The target was a DRBM domain-containing protein from the fungal family Tulasnellaceae.

Target sequence: MVGSPIRYFMHIHNMSQQGMLVMLEATFPQGPRHQEVWTSSISITSSFNGLGVGIHTASATSKQAARDAASLRALLALGIDVNALPN

The binding site comprised the edge and face of a β-sheet, with neighboring helices and loops. A 91-residue minibinder paired its second strand with that edge and laid its first helix across the face.

Starting binder: GYTTLSVRFPTDDGREAEVSMYLKRFPESQQDPFNRELRELLKELARAMLRWAQAQADADGDGPDDFPREIDGLYERLLAYPDEYRRRRRQ

The two are predicted to dock like this:
Amino acid sequence: MVGSPIRYFMHIHNMSQQGMLVMLEATFPQGPRHQEVWTSSISITSSFNGLGVGIHTASATSKQAARDAASLRALLALGIDVNALPN
Amino acid sequence: GYTTLSVRFPTDDGREAEVSMYLKRFPESQQDPFNRELRELLKELARAMLRWAQAQADADGDGPDDFPREIDGLYERLLAYPDEYRRRRRQ
């Protein structure tokens, strides 16, 4: 499917809303204002299968990209088949 | 339904960080002291999470992977708060 983005943050957020995990998320800028890098830290305190507990951090040039990158790391640690996630 | 709290904090250089907490549904009342006390506890947790996340980033990814004990403690207080509040009201 061309042009269909994988929104990893949406998926992990939906899992949290369904009660499959408990998470907190912090997103903040770093670096000089003209070369901002955004860092997202997703902390999972509990999960339905006991996997992925801990802290998953990623950086990118935008808030949403950083959240998606950190979410991808978290989803992989949870044992989720990210290739099976719907758009 | 769901409760999501997003709190924004200034960074040291005048930019803005955002902490989002994705919580299971809680019983709430807009005029209930429970709602006010819950909000203050949520703000305390958000401040702790932001400080920790910034310290982790400053460690260039070499910081501890474990969820910090202080944040765990605040989160457990948050989860226990509705039952604690109901017990106090029964007394």

None of these binders was made or assayed; all structures and binding outcomes were computed.

## Round 1: P64W

Binder loop residue Pro64 only grazed target Ile55. With P64W, predicted affinity was lower, and the starting design remained the current lead. The tryptophan contacted target Phe28, Thr39 and Thr57 and hydrogen-bonded to Gln30, but the binder shifted and lost packing elsewhere, perhaps to accommodate the large ring.

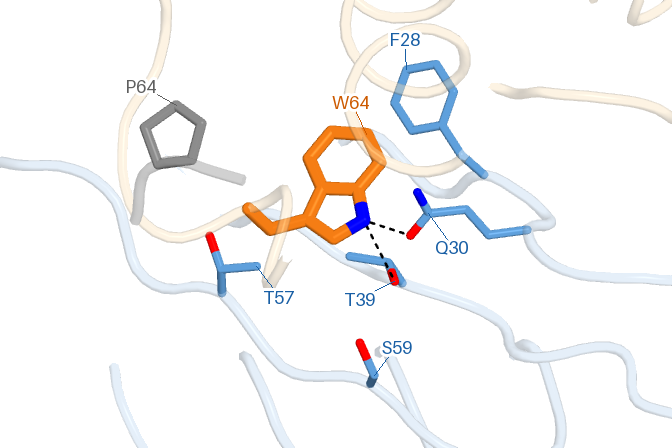
P64W near target Phe28 and Gln30, with the old binder overlaid on the new pose (old side chain gray, new orange, target blue). In every panel, a dashed line is a polar contact in that particular model; the description keeps to bonds found in a majority of the models.

## Round 2: R15A, E18Q, P64L

Binder Arg15 and Glu18 formed salt bridges with target Glu36 and Arg67, respectively, while Pro64 brushed target Ile55. The triple change ranked far worse and was dropped. No reliable complex emerged; losing both charges was a plausible but unisolated cause.

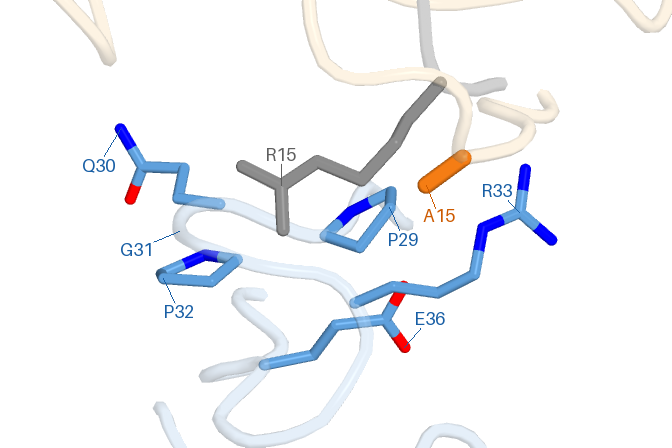
R15A near target Pro29, Arg33 and Glu36.

## Round 3: E16Q, V19I, D65E

Binder Val19 rested against target Ala26; Glu16 skimmed target Pro29 and Trp38, and Asp65 skimmed target Gly54 and Ile55. The variant was predicted to bind more weakly and was set aside. Its placement was too uncertain to reveal why.

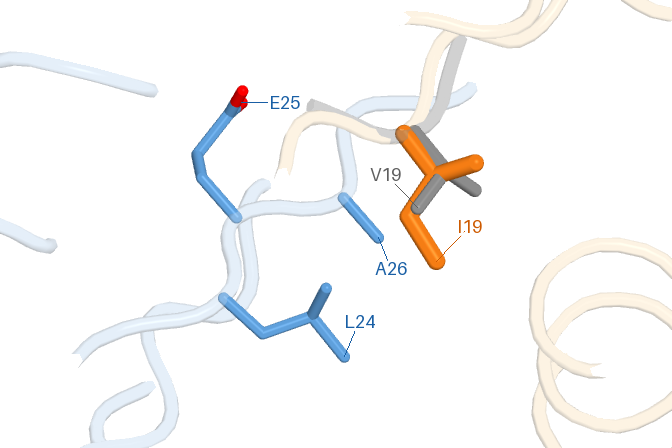
V19I beside target Leu24, Glu25 and Ala26.

## Round 4: S20K, Y22G, M49V

Binder Ser20 shared a backbone hydrogen bond with target Glu25. Tyr22 lay against target His13 and Met23, and Met49 against target Ala26 and Ser43. Predicted affinity was far higher, and all three changes entered the current lead.

Lys20 kept the backbone bond and reached target Phe9 and Arg67, despite the arginine's like charge. Gly22 formed a backbone bond with target Met23, Val49 made little contact, and binder Thr4 gained a hydrogen bond to target His13. Removing bulk may have let the strands pair further, though no single change could be credited.

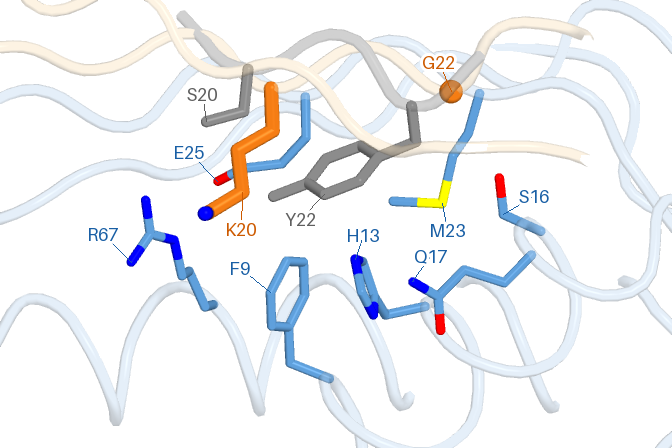
Y22G and S20K near target Phe9, His13, Met23 and Arg67.

## Round 5: Y2E

Tyr2, on the binder's first strand, touched target Gln17 and Gly19. Y2E ranked far worse than the current lead and was discarded. Glutamate found no stable partner, and binder Met21 and Gly22 lost contacts, suggesting that the ring had steadied this end of the interface.

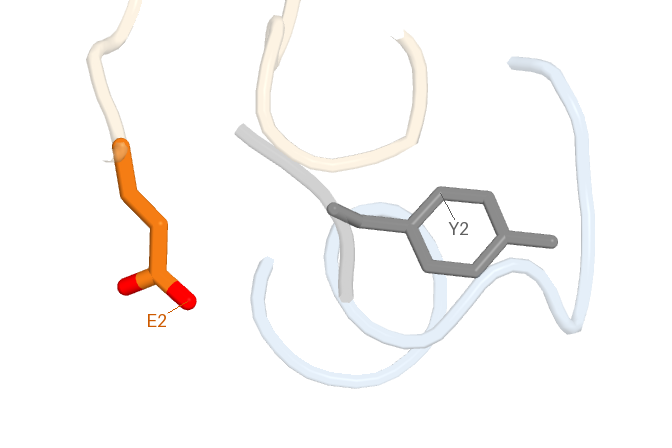
Y2E, with the old binder overlaid on the new pose.

## Round 6: V19F, G22V, Y75W

Binder Val19 contacted target Ala26, Gly22 paired with target Met23, and Tyr75, in the second helix, met target Val22. The combination was predicted to bind far more weakly and was rejected. Trp75 spread across the sheet, but Val22 lacked the backbone bond, and binder Gln54 and Ala57 left target Phe28. The added bulk may have unseated the first helix.

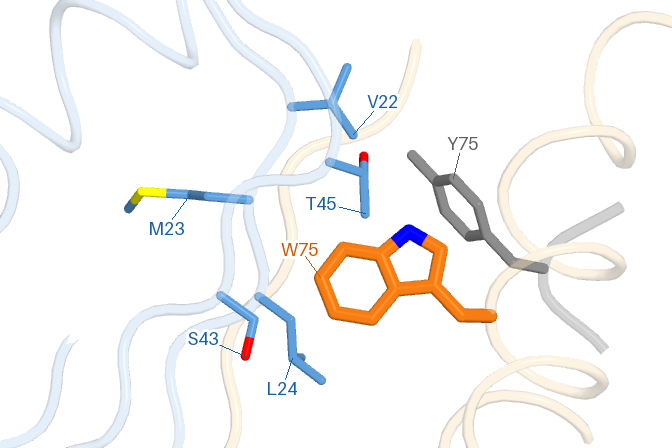
Y75W near target Met23, Leu24, Ser43 and Thr45.

## Round 7: M21L, L50A, A53V

Binder Met21 sat against target Leu24, while helix residues Leu50 and Ala53 met target Phe28. Predicted affinity fell sharply, so the current lead stood. The replacements kept those partners, but binder Gly22 lost its backbone bond, and Gln54 and Ala57 lost their packing against target Phe28. Side-chain shape apparently mattered beyond hydrophobicity.

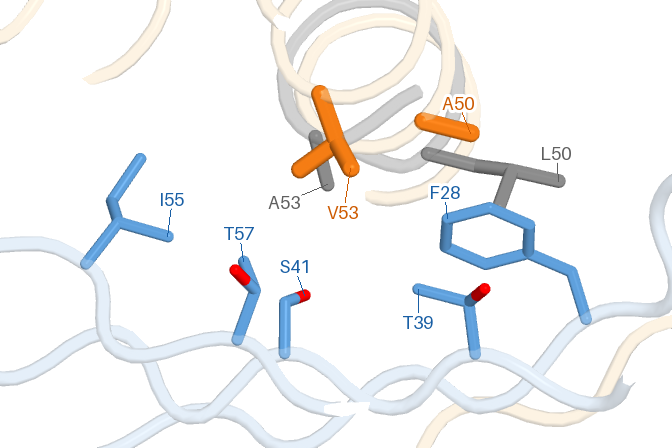
A53V and L50A near target Phe28 and Ile55, with the old binder overlaid on the new pose.

## Round 8: V19P

Val19 faced target Ala26 from the middle of the binder's pairing strand. V19P ranked far worse and was abandoned. The binder could not be placed reliably. Proline restricts the backbone and lacks an amide hydrogen, so it probably distorted the strand.

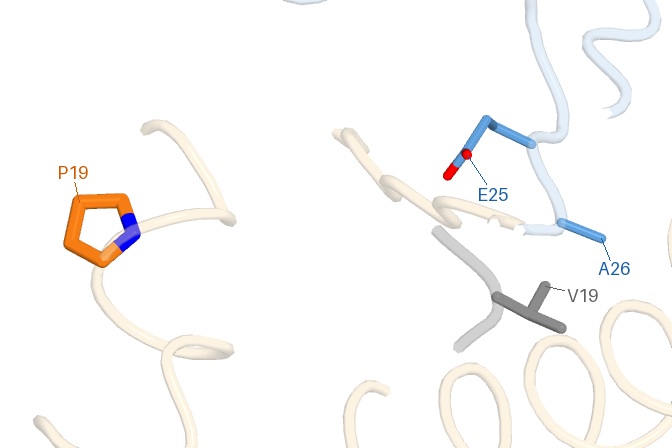
V19P overlaid on the earlier pose, beside target Glu25 and Ala26.

## Round 9: F67V

Binder loop residue Phe67 leaned on target Ser43. F67V left predicted affinity about the same and was not adopted. Valine scarcely reached the target, but new contacts from binder Thr4 to target Gln17 and binder Val49 to target Leu24 may have compensated.

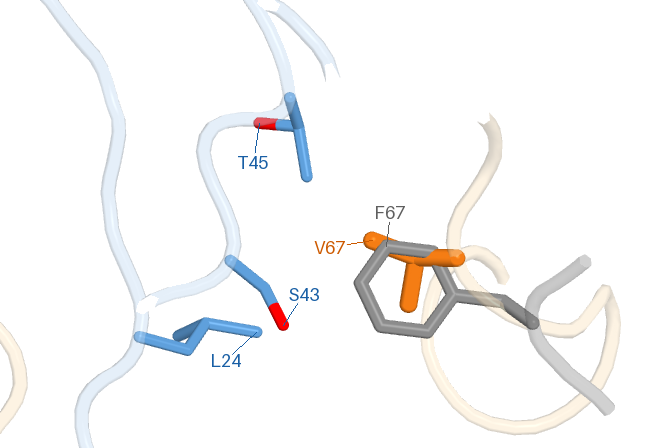
F67V near target Leu24, Ser43 and Thr45.

## Round 10: R15S, D65E, F67T

Besides its salt bridge, binder Arg15 lay along target Pro29 and Arg33 and hydrogen-bonded to the target's Gly31 backbone. Asp65 grazed target Ile55, and Phe67 touched target Ser43. The variant ranked far worse and was dropped. It gave no dependable pose; Arg15 had the most contacts to lose, but its role was not isolated.

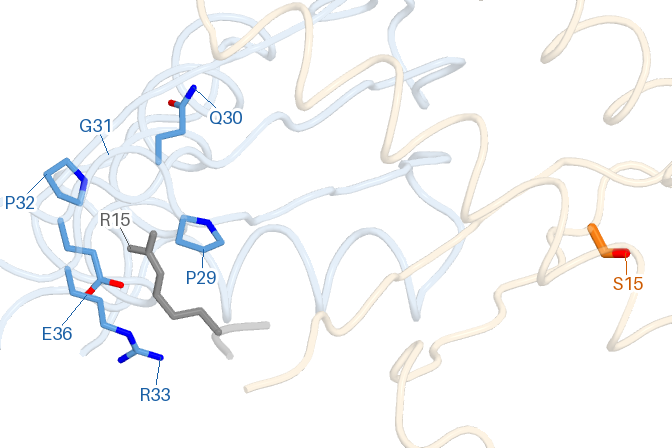
R15S overlaid on the earlier pose, near target Pro29, Gly31 and Glu36.

## Round 11: E18R, V49A, F67L

Binder Glu18 paired with the backbone of target Thr27 and the charge of Arg67. Val49 brushed target Leu24 and Ala26, and Phe67 met target Ser43. Predicted affinity was far lower, leaving the current lead in place. The complex was poorly defined, possibly because the new arginine repelled target Lys63 and Arg67.

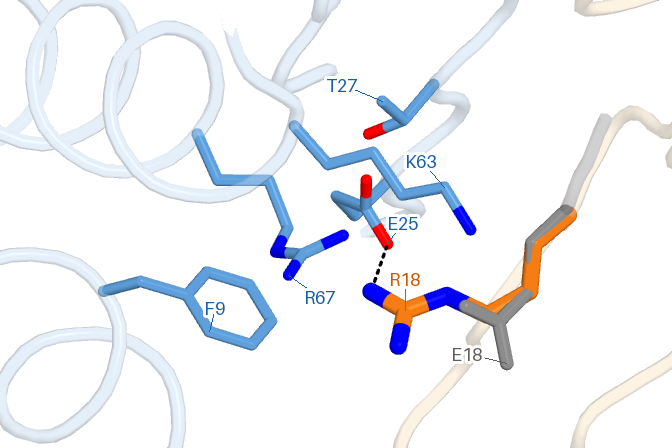
E18R near target Thr27, Lys63 and Arg67.

## Round 12: E18V, V49I, L50R

These changes replaced the binder's salt-bridging Glu18, its lightly engaged Val49, and Leu50, which adjoined target Phe28. The variant was predicted to bind far more weakly and was discarded. No trustworthy pose resulted. Either losing the salt bridge or putting a charge into a nonpolar patch could have contributed.

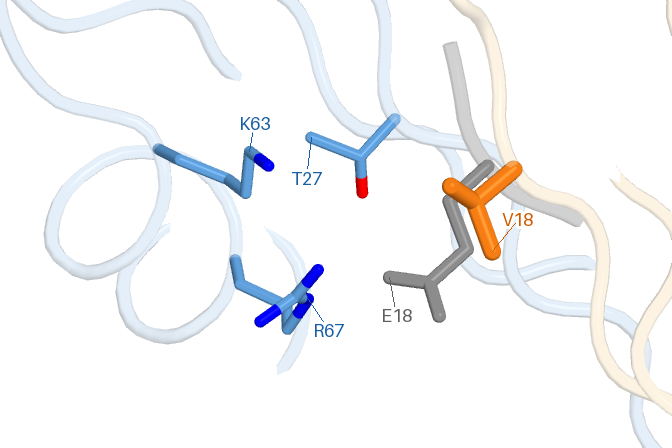
E18V near target Thr27, Lys63 and Arg67.

## Round 13: Y2R

In the current lead, binder Tyr2 still contacted target Gln17 and Gly19. Y2R ranked worse and was not kept. Arginine reached target Gln17 and Gln18, but the binder moved, losing contacts with target Phe28 and Pro29. Like glutamate, it seemed a poor substitute for the ring.

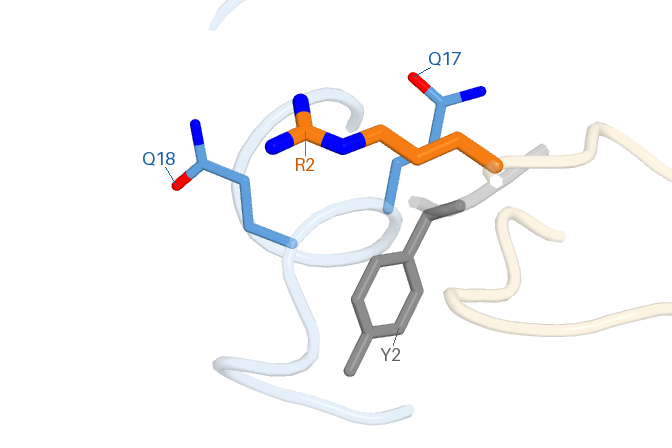
Y2R near target Gln17 and Gln18, with the old binder overlaid on the new pose.

## Round 14: V19I

This change added one carbon to binder Val19, next to target Ala26. Predicted affinity was lower, so valine stayed. Isoleucine also reached target Leu24, but the bond between binder Gly22 and target Met23 disappeared. The larger side chain may have crowded the paired strands.

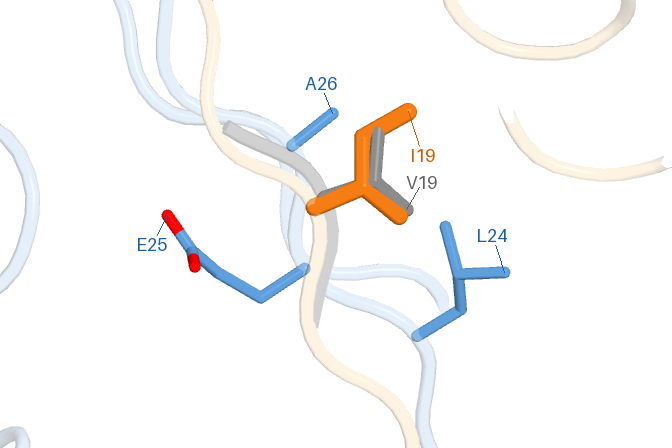
V19I beside target Leu24, Glu25 and Ala26.

## Round 15: D65H

Binder loop residue Asp65 made only glancing contact with target Ile55. D65H ranked about level with the current lead and was not carried forward. Histidine made no lasting contact, consistent with a peripheral position.

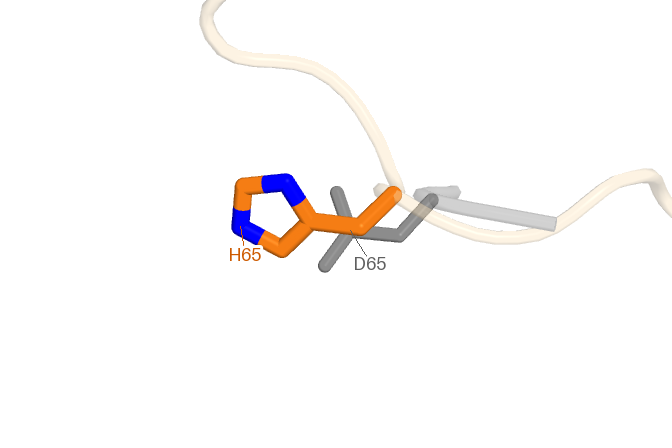
D65H in the binder.

## Round 16: V19T

Binder Val19, against target Ala26, was exchanged for a polar residue of similar shape. V19T was predicted to bind more tightly and became the current lead. Threonine preserved the packing and hydrogen-bonded to the backbone of target Glu25, which probably explained the gain. The binder's Gly22 backbone bond vanished here too, so its loss alone was unlikely to explain the earlier setbacks.

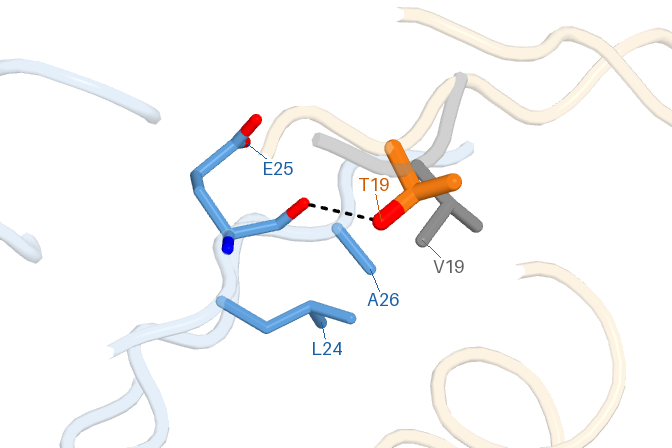
V19T beside target Leu24, Glu25 and Ala26.

## The resulting design

The best design carried V19T, S20K, Y22G and M49V, and its predicted affinity was far higher than the starting binder's.

Final sequence: GYTTLSVRFPTDDGREAETKMGLKRFPESQQDPFNRELRELLKELARAVLRWAQAQADADGDGPDDFPREIDGLYERLLAYPDEYRRRRRQ

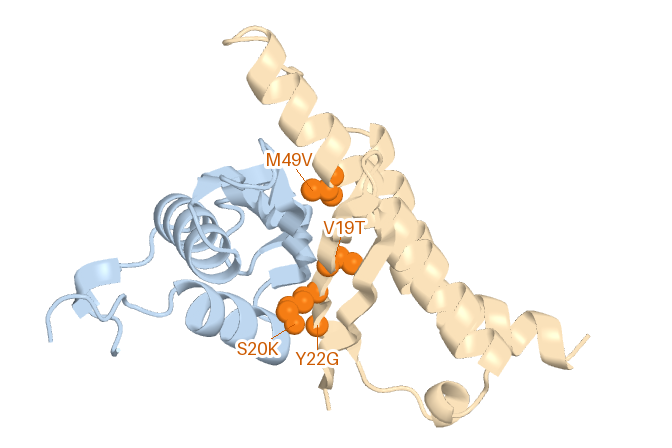
The final complex, with the target pale blue, the binder pale orange and the changed side chains as orange spheres.

The predictions favored a binder strand paired with target Glu25 and Thr27. Along it, they favored Arg15 against the target loop bearing Glu36, acidic Glu18 facing target Lys63 and Arg67, and a compact hydrogen-bonding threonine at position 19. Support for Arg15 and Glu18 came only from contacts and combined changes, and long Lys20, tiny Gly22 and compact Val49 were likewise favored as a set.

Around that strand, the preferred model placed aromatic Tyr2 against target Gln17 and polar Thr4 against target His13. Nonpolar binder residues Met21, Leu42, Leu45 and Ala46 surrounded target Leu24, Leu50 covered target Ala26 and Phe28, and Tyr75 both packed against and hydrogen-bonded to the target sheet. Binder positions 65 and 67 each tolerated a substitution. The predictions disfavored charge at binder position 2, proline or extra bulk at 19, tryptophan at 64, and combinations that removed Arg15 or Glu18 or reshaped the helix face over target Phe28.